Side-chain replacements in a minibinder for S-adenosylmethionine decarboxylase

Our target is the proenzyme of S-adenosylmethionine decarboxylase, an enzyme of polyamine synthesis. The site is the face and edge of a beta sheet, where hydrophobic side chains lie among histidines, serines and charged residues.

Here is the target: MGIHIIAEFLGVSPEKISKVEKLREILDRVVAKSNLHVISSSFHQFEPYGVSAVYLLSESHLSIHTWPEHSYAALDIFTCGKNGPAFKAFKLLVEELQPKTVKKKVIRREFLERKSGN

And here is the starting binder, 91 residues with three helices and a strand: SEIDDYIDEWDAIRADFYAGMVAYDRRKRANPGGDPEIARELEREFESLMRDYGASEAAVLAKIDAARARNGGSPDVESETVPYEEFDKNN

Folding the sequences together gives this model.
């Protein structure tokens, strides 16, 4: 069982998504409060502004790419197994980044070989 | 089904991305002295991984969206657009 949340945040304050320092603080809070078990995280600072970040989880990931010049962020959260943490992380990201508009796509991946009657 | 095949394609793309990021992370940790040439190579690698995954994901999402338009939807895929004012910021 797996879930993939892909979202676009529009109308995000540039100050929250321009620099690694601020965005790392936000993302670290989100993953901690979501009970996601982080293996590692990597960040890239674009000049003069903009950040790409990936949190590696067990067989899973959370990533974000920001365009502060457009008040825009693209998120990608994939989890295999328990889906609650992914939805909680997404909800907390909305609270932290306060976008004016959210475009969200949720893809549920069921085990195709799993049958009832096990 | 056609949509299940595209979801399988997406799973392969995601697995490749994850493996690439694991390998990237290992190489980054192996460069603790911050050699500028190696640092520039790592930055290019990170950007390429993110770009390639984003492009591959967009392509497979377009296939899924087109298949849904032809077939009236898929039970394994949910899609919604939620305006911020409808989303409860306080939970």

We will follow a ranked series of variants, each made from the running best and compared with it. All structures and binding outcomes here are computed, not measured.

Round 1. We begin in helix 2 with M50E and Y53R, which together are predicted to impair binding. M50 rests against target V54, while Y53 hydrogen-bonds to target H4 and D76. The variant cannot be placed reliably, so its contacts are unknown. A charge beside the valine may be costly, but we cannot separate the two replacements, and neither is kept.

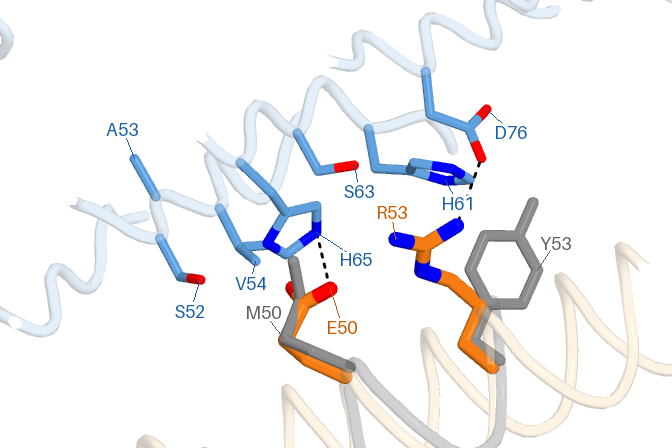
M50E and Y53R near target V54, H61, H65 and D76, with old side chains in gray, new ones in orange and target residues in blue. In every panel, a dashed line is a polar contact in that particular model; only those that persist from model to model count as bonds in the text.

Round 2. W10N, in helix 1, gives a poorer predicted binder. The tryptophan lies against target H4, I6 and I107. No trustworthy arrangement emerges with asparagine, but a small polar side chain is plausibly a poor partner for this largely hydrophobic patch.

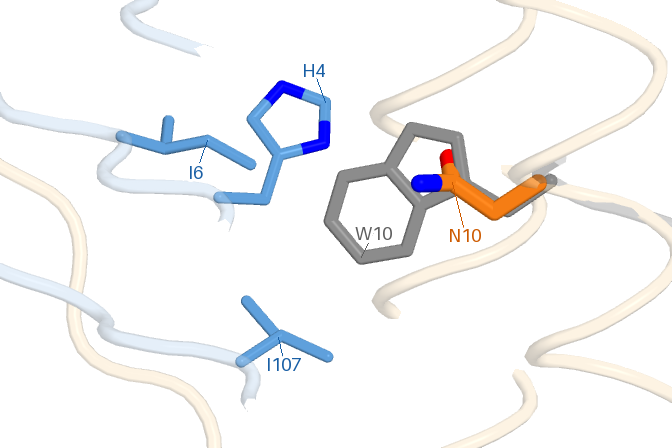
W10N, laid onto the earlier pose, beside target H4, I6 and I107.

Round 3. In helix 3, F87W is predicted to diminish binding. The phenylalanine nestles against F90 and V94 on a target helix. Tryptophan is also aromatic, so its extra bulk may be the difficulty, although the modelled complex is too uncertain to show that.

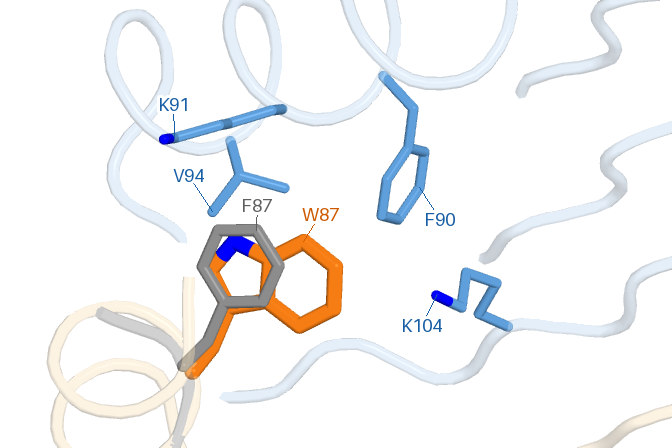
F87W with target F90, K91, V94 and K104.

Round 4. Next comes Y24E in helix 1, a poorer predicted binder. The tyrosine only grazes target S42, and we have no dependable picture of the glutamate. So light a contact does not explain the loss.

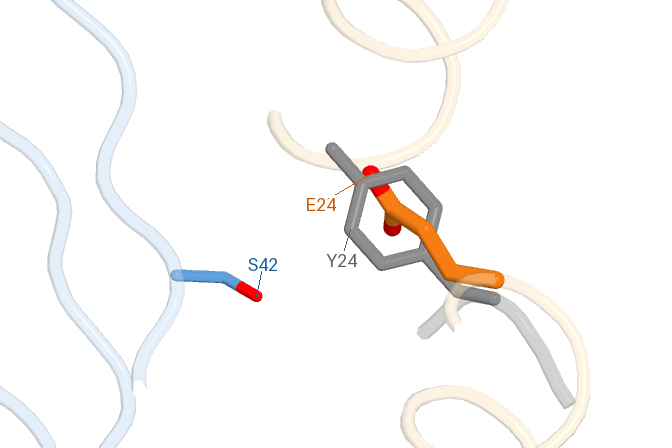
Y24E, superimposed on the earlier pose, next to target S42.

Round 5. Combining M21F in helix 1 with D65Y in helix 2 is predicted to impair binding. M21 touches target V54, and D65 forms a salt bridge with target K105. The variant's placement is unresolved. A rigid ring might crowd the valine, and tyrosine cannot supply the negative charge, so either replacement could be responsible.

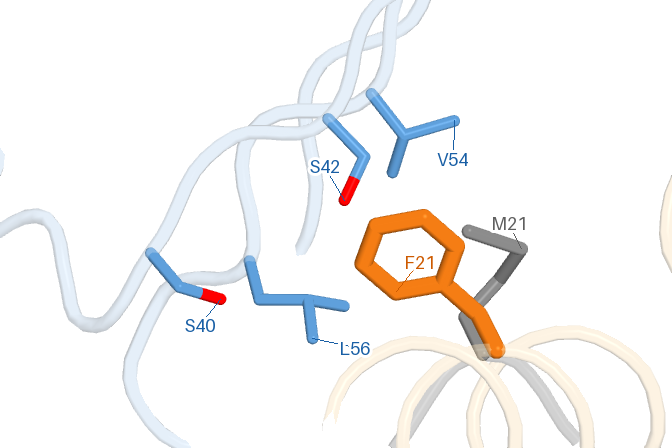
M21F, laid onto the earlier pose, among target S40, S42, V54 and L56.

Round 6. D8Y, in helix 1, is predicted to diminish binding. The aspartate makes a salt bridge with target R109. Losing that charge pairing is a reasonable explanation, though the prediction leaves open where the tyrosine would sit.

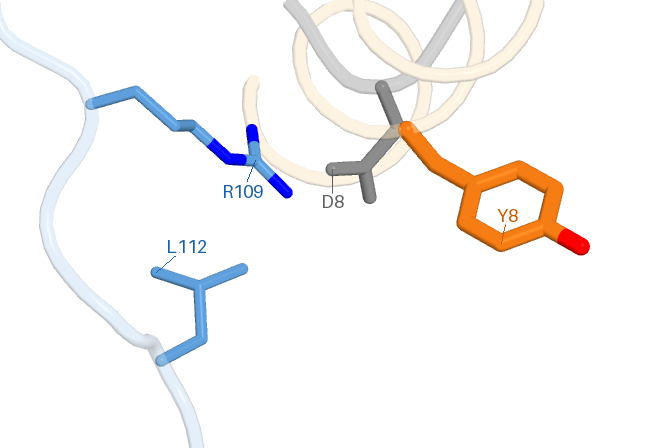
D8Y, superimposed on the earlier pose, with target R109 and L112.

Round 7. Y18K in helix 1 and Y84G in helix 3 together give a poorer predicted binder. Y18 lies against target L56, E59 and S60 and hydrogen-bonds to the nearby backbone. Y84 covers target V94, Q98, P99 and K100. With both rings gone, no convincing complex emerges, and we cannot apportion the loss. The starting design is still the running best.

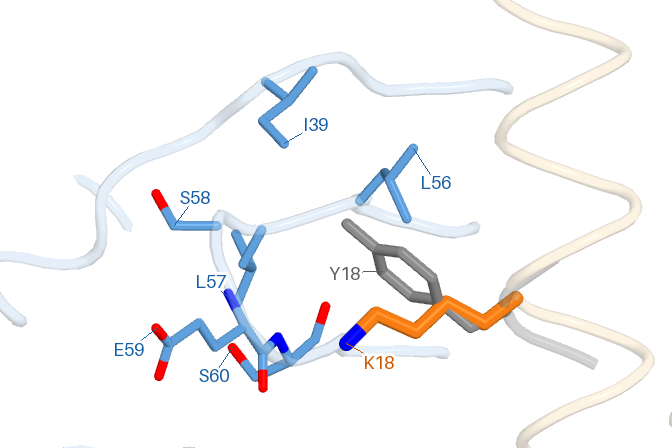
Y18K beside target I39 and the stretch from L56 to S60.

Round 8. W10L in helix 1, with E47L in helix 2, is predicted to boost binding greatly. L10 keeps the contact with target H4 but gives up target I6 and I107. L47 lies against target H44 and F46, as the glutamate did, while the hydrogen bond to that histidine passes to binder E43. Leucine may fit position 10 more easily while staying hydrophobic, or shedding the charge at 47 may help. Neither replacement is tested alone, and both enter the running best.

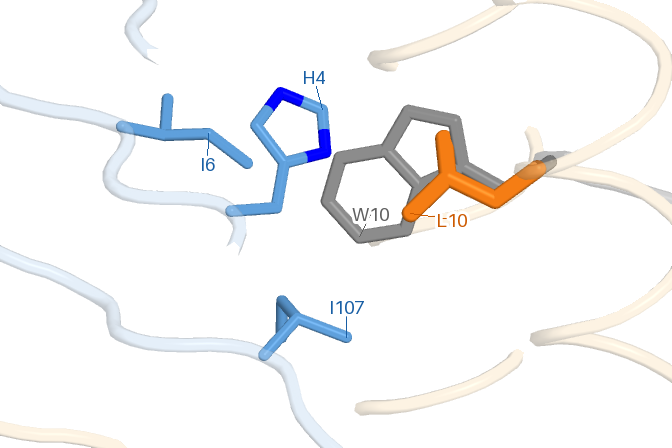
W10L with target H4, I6 and I107.

Round 9. D88L, in helix 3, makes a better predicted binder. Neither aspartate nor leucine has a lasting contact with the target, so the contacts do not explain the gain. Leucine's greater preference for helices is one possibility. We carry it forward.

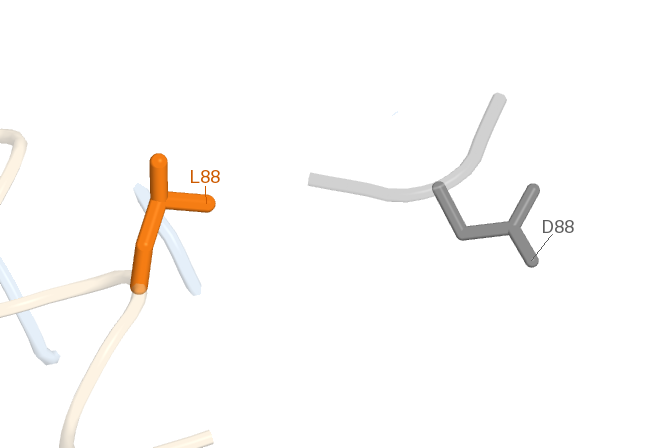
D88L, with the old binder laid onto the new pose and no target residue close enough to draw.

Round 10. In helix 2, E57T is predicted to improve binding. The glutamate hydrogen-bonds to target H4 and rests on target I6, but it also sits near the negative charge of target D76. Threonine only brushes that isoleucine and aspartate, and binder R14 loses its contact with target H61. Relief of charge repulsion probably outweighs the lost contacts. T57 joins the running best.

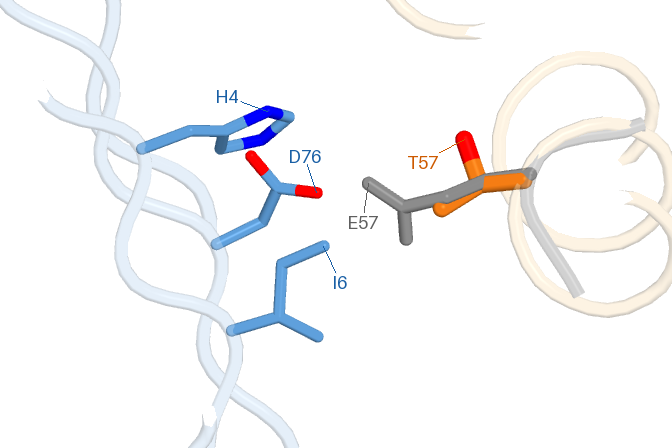
E57T near target H4, I6 and D76.

Round 11. A12G and Y18R, both in helix 1, leave predicted binding about the same. Position 12 has no steady partner before or after. R18 gives up the tyrosine's contact with target L56, but still lies along target E59 and S60 and hydrogen-bonds to the backbone there. Binder R14 and Y53 also gain interactions with target H61. Arginine seems to cover much of the tyrosine's role, but neither replacement is kept.

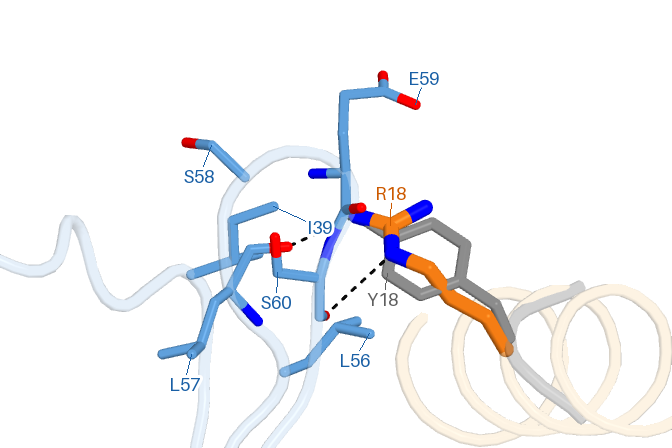
Y18R beside target I39 and residues L56 through S60.

Round 12. F46T in helix 2, with S79W in the strand, gives a far poorer predicted binder. Binder F46 spans target S42, H44, S52, A53 and V54, and S79 hydrogen-bonds to target K105. The variant has no reliable placement. Threonine is probably too small to cover that surface, though the tryptophan could also be disruptive. The running best stands.

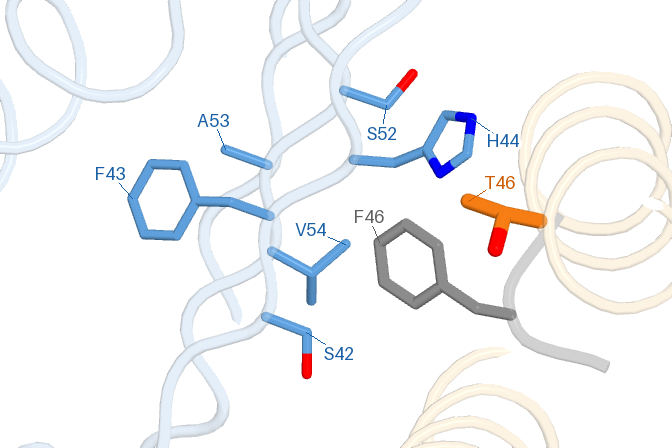
F46T over target S42, F43, H44, S52, A53 and V54.

Round 13. P83S, in the strand, is predicted to boost binding. Proline and serine alike just skim target K100 and T101, but binder F87 gains a contact with target K91. Perhaps a freer backbone lets helix 3 settle against the target. We keep the serine.

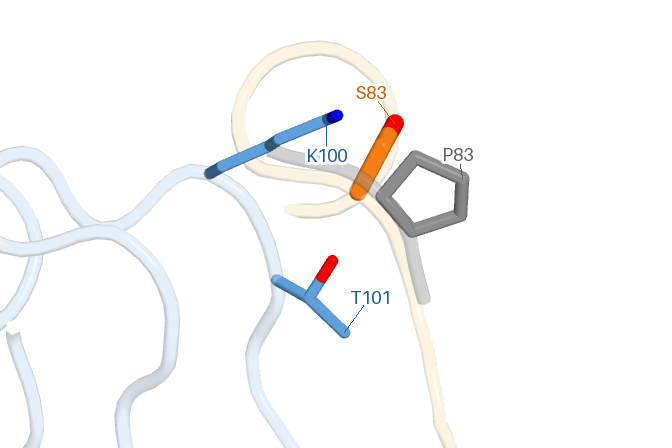
P83S next to target K100 and T101.

Round 14. With Y53K in helix 2, predicted binding is essentially unchanged. The tyrosine's hydrogen bonds to target H4 and D76 give way to a salt bridge with that aspartate and a hydrogen bond to target S63. Binder L10 and M50 also switch partners. One polar network apparently substitutes for another, and Y53 stays.

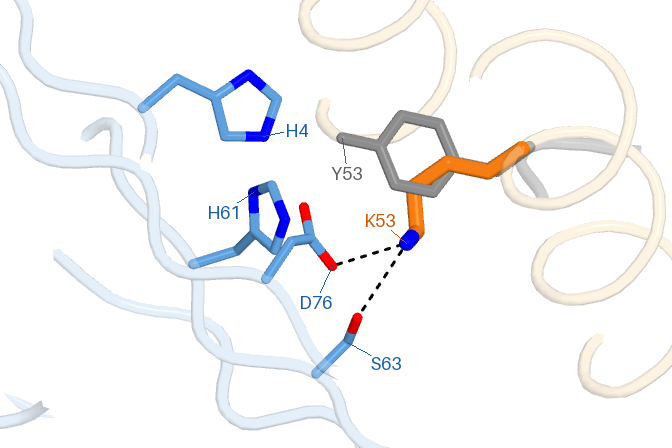
Y53K among target H4, H61, S63 and D76.

Round 15. M50A, in helix 2, is a comparable predicted binder. Methionine contacts target V54 and H65, whereas alanine scarcely reaches the histidine, and binder F46 picks up target F43. Bulk seems dispensable here. Since position 53 accepts lysine, we might suspect the glutamate in round 1, although that remains an inference. M50 is retained.

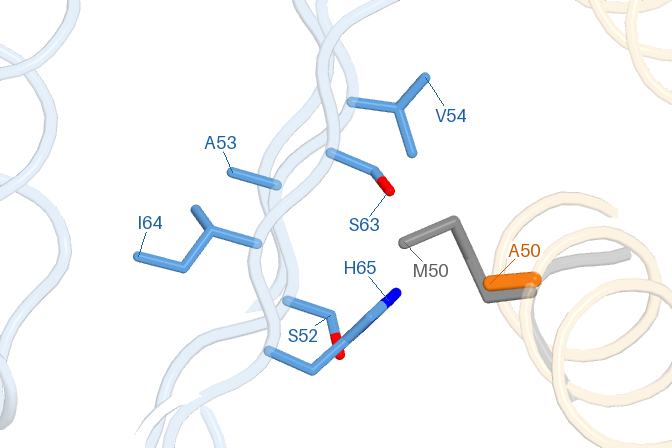
M50A facing target S52, V54, S63 and H65.

Round 16. L47N, in helix 2, makes little difference to predicted binding. Asparagine loses the leucine's contact with target F46 but hydrogen-bonds to target H44, while packing shifts elsewhere. This position therefore does not appear to need a hydrophobic side chain. The running best keeps L47.

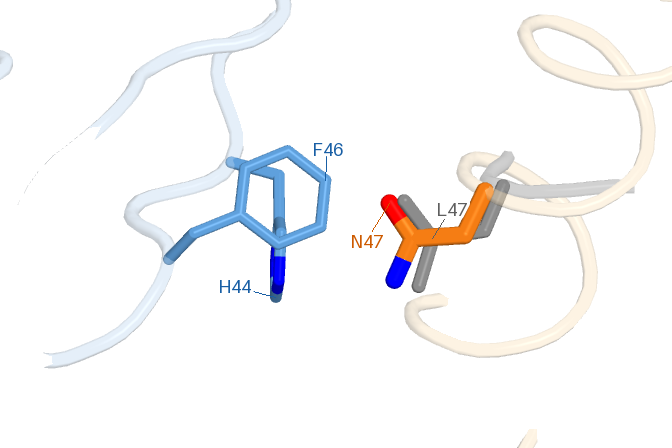
L47N beside target H44 and F46.

Round 17. T57V, in helix 2, leaves predicted binding about level. Valine, like the similarly shaped threonine, makes only glancing contact with target I6 and D76. Binder D25 and Y53 lose contact with target L56 and H61, respectively. The result fits the idea that removing the charge at 57 matters more than providing a hydroxyl. T57 stays.

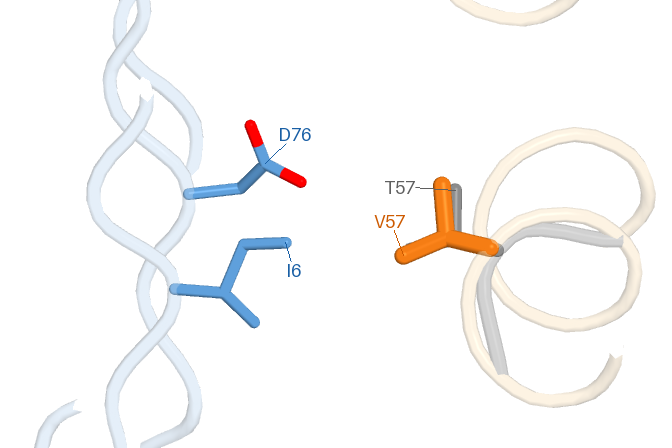
T57V near target I6 and D76.

The best design overall is the one from round 13. It carries W10L, E47L, E57T, P83S and D88L, has a confidently modelled interface, and is a far better predicted binder than the start.

Here is its sequence: SEIDDYIDELDAIRADFYAGMVAYDRRKRANPGGDPEIARELEREFLSLMRDYGASTAAVLAKIDAARARNGGSPDVESETVSYEEFLKNN

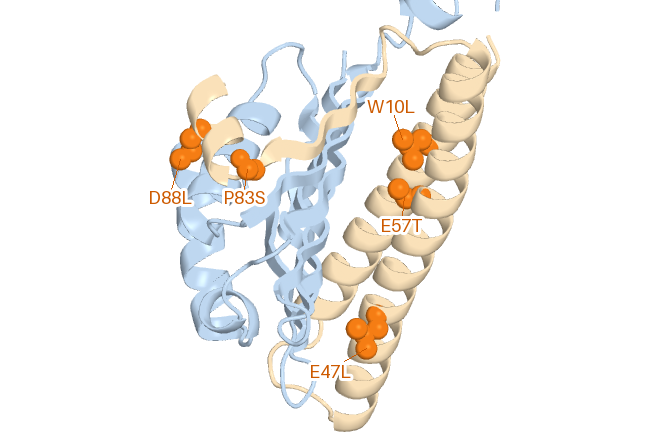
The whole final complex, with the target in pale blue, the binder in pale orange and side chains that differ from the start as orange spheres.

So what does this target want? The predictions favor hydrophobic cover across its sheet, with binder M21 and F46 over target V54, while the binder's strand pairs with the sheet edge and its Y84 and F87 sit against target V94. At binder position 87 they prefer phenylalanine to tryptophan. At 10 they favor a hydrophobic residue, with leucine doing best when introduced alongside L47.

Among the polar contacts, they favor binder acids facing target R109 and K105, with the clearest evidence for D8, and a small neutral residue at 57, near target D76. Binder positions 18 and 53 appear to suit long hydrogen-bond donors, 47 takes leucine or asparagine, and 50 can be small. Serine at 83, leucine at 88 and tyrosine at 24 are favored despite little direct contact.

The predictions argue against an acid at 57 or 24, asparagine at 10, and tyrosine at 8. They also suggest caution about shrinking binder F46 or Y84, enlarging M21, or putting a charge at 50, although each of those changes is seen only together with a second replacement.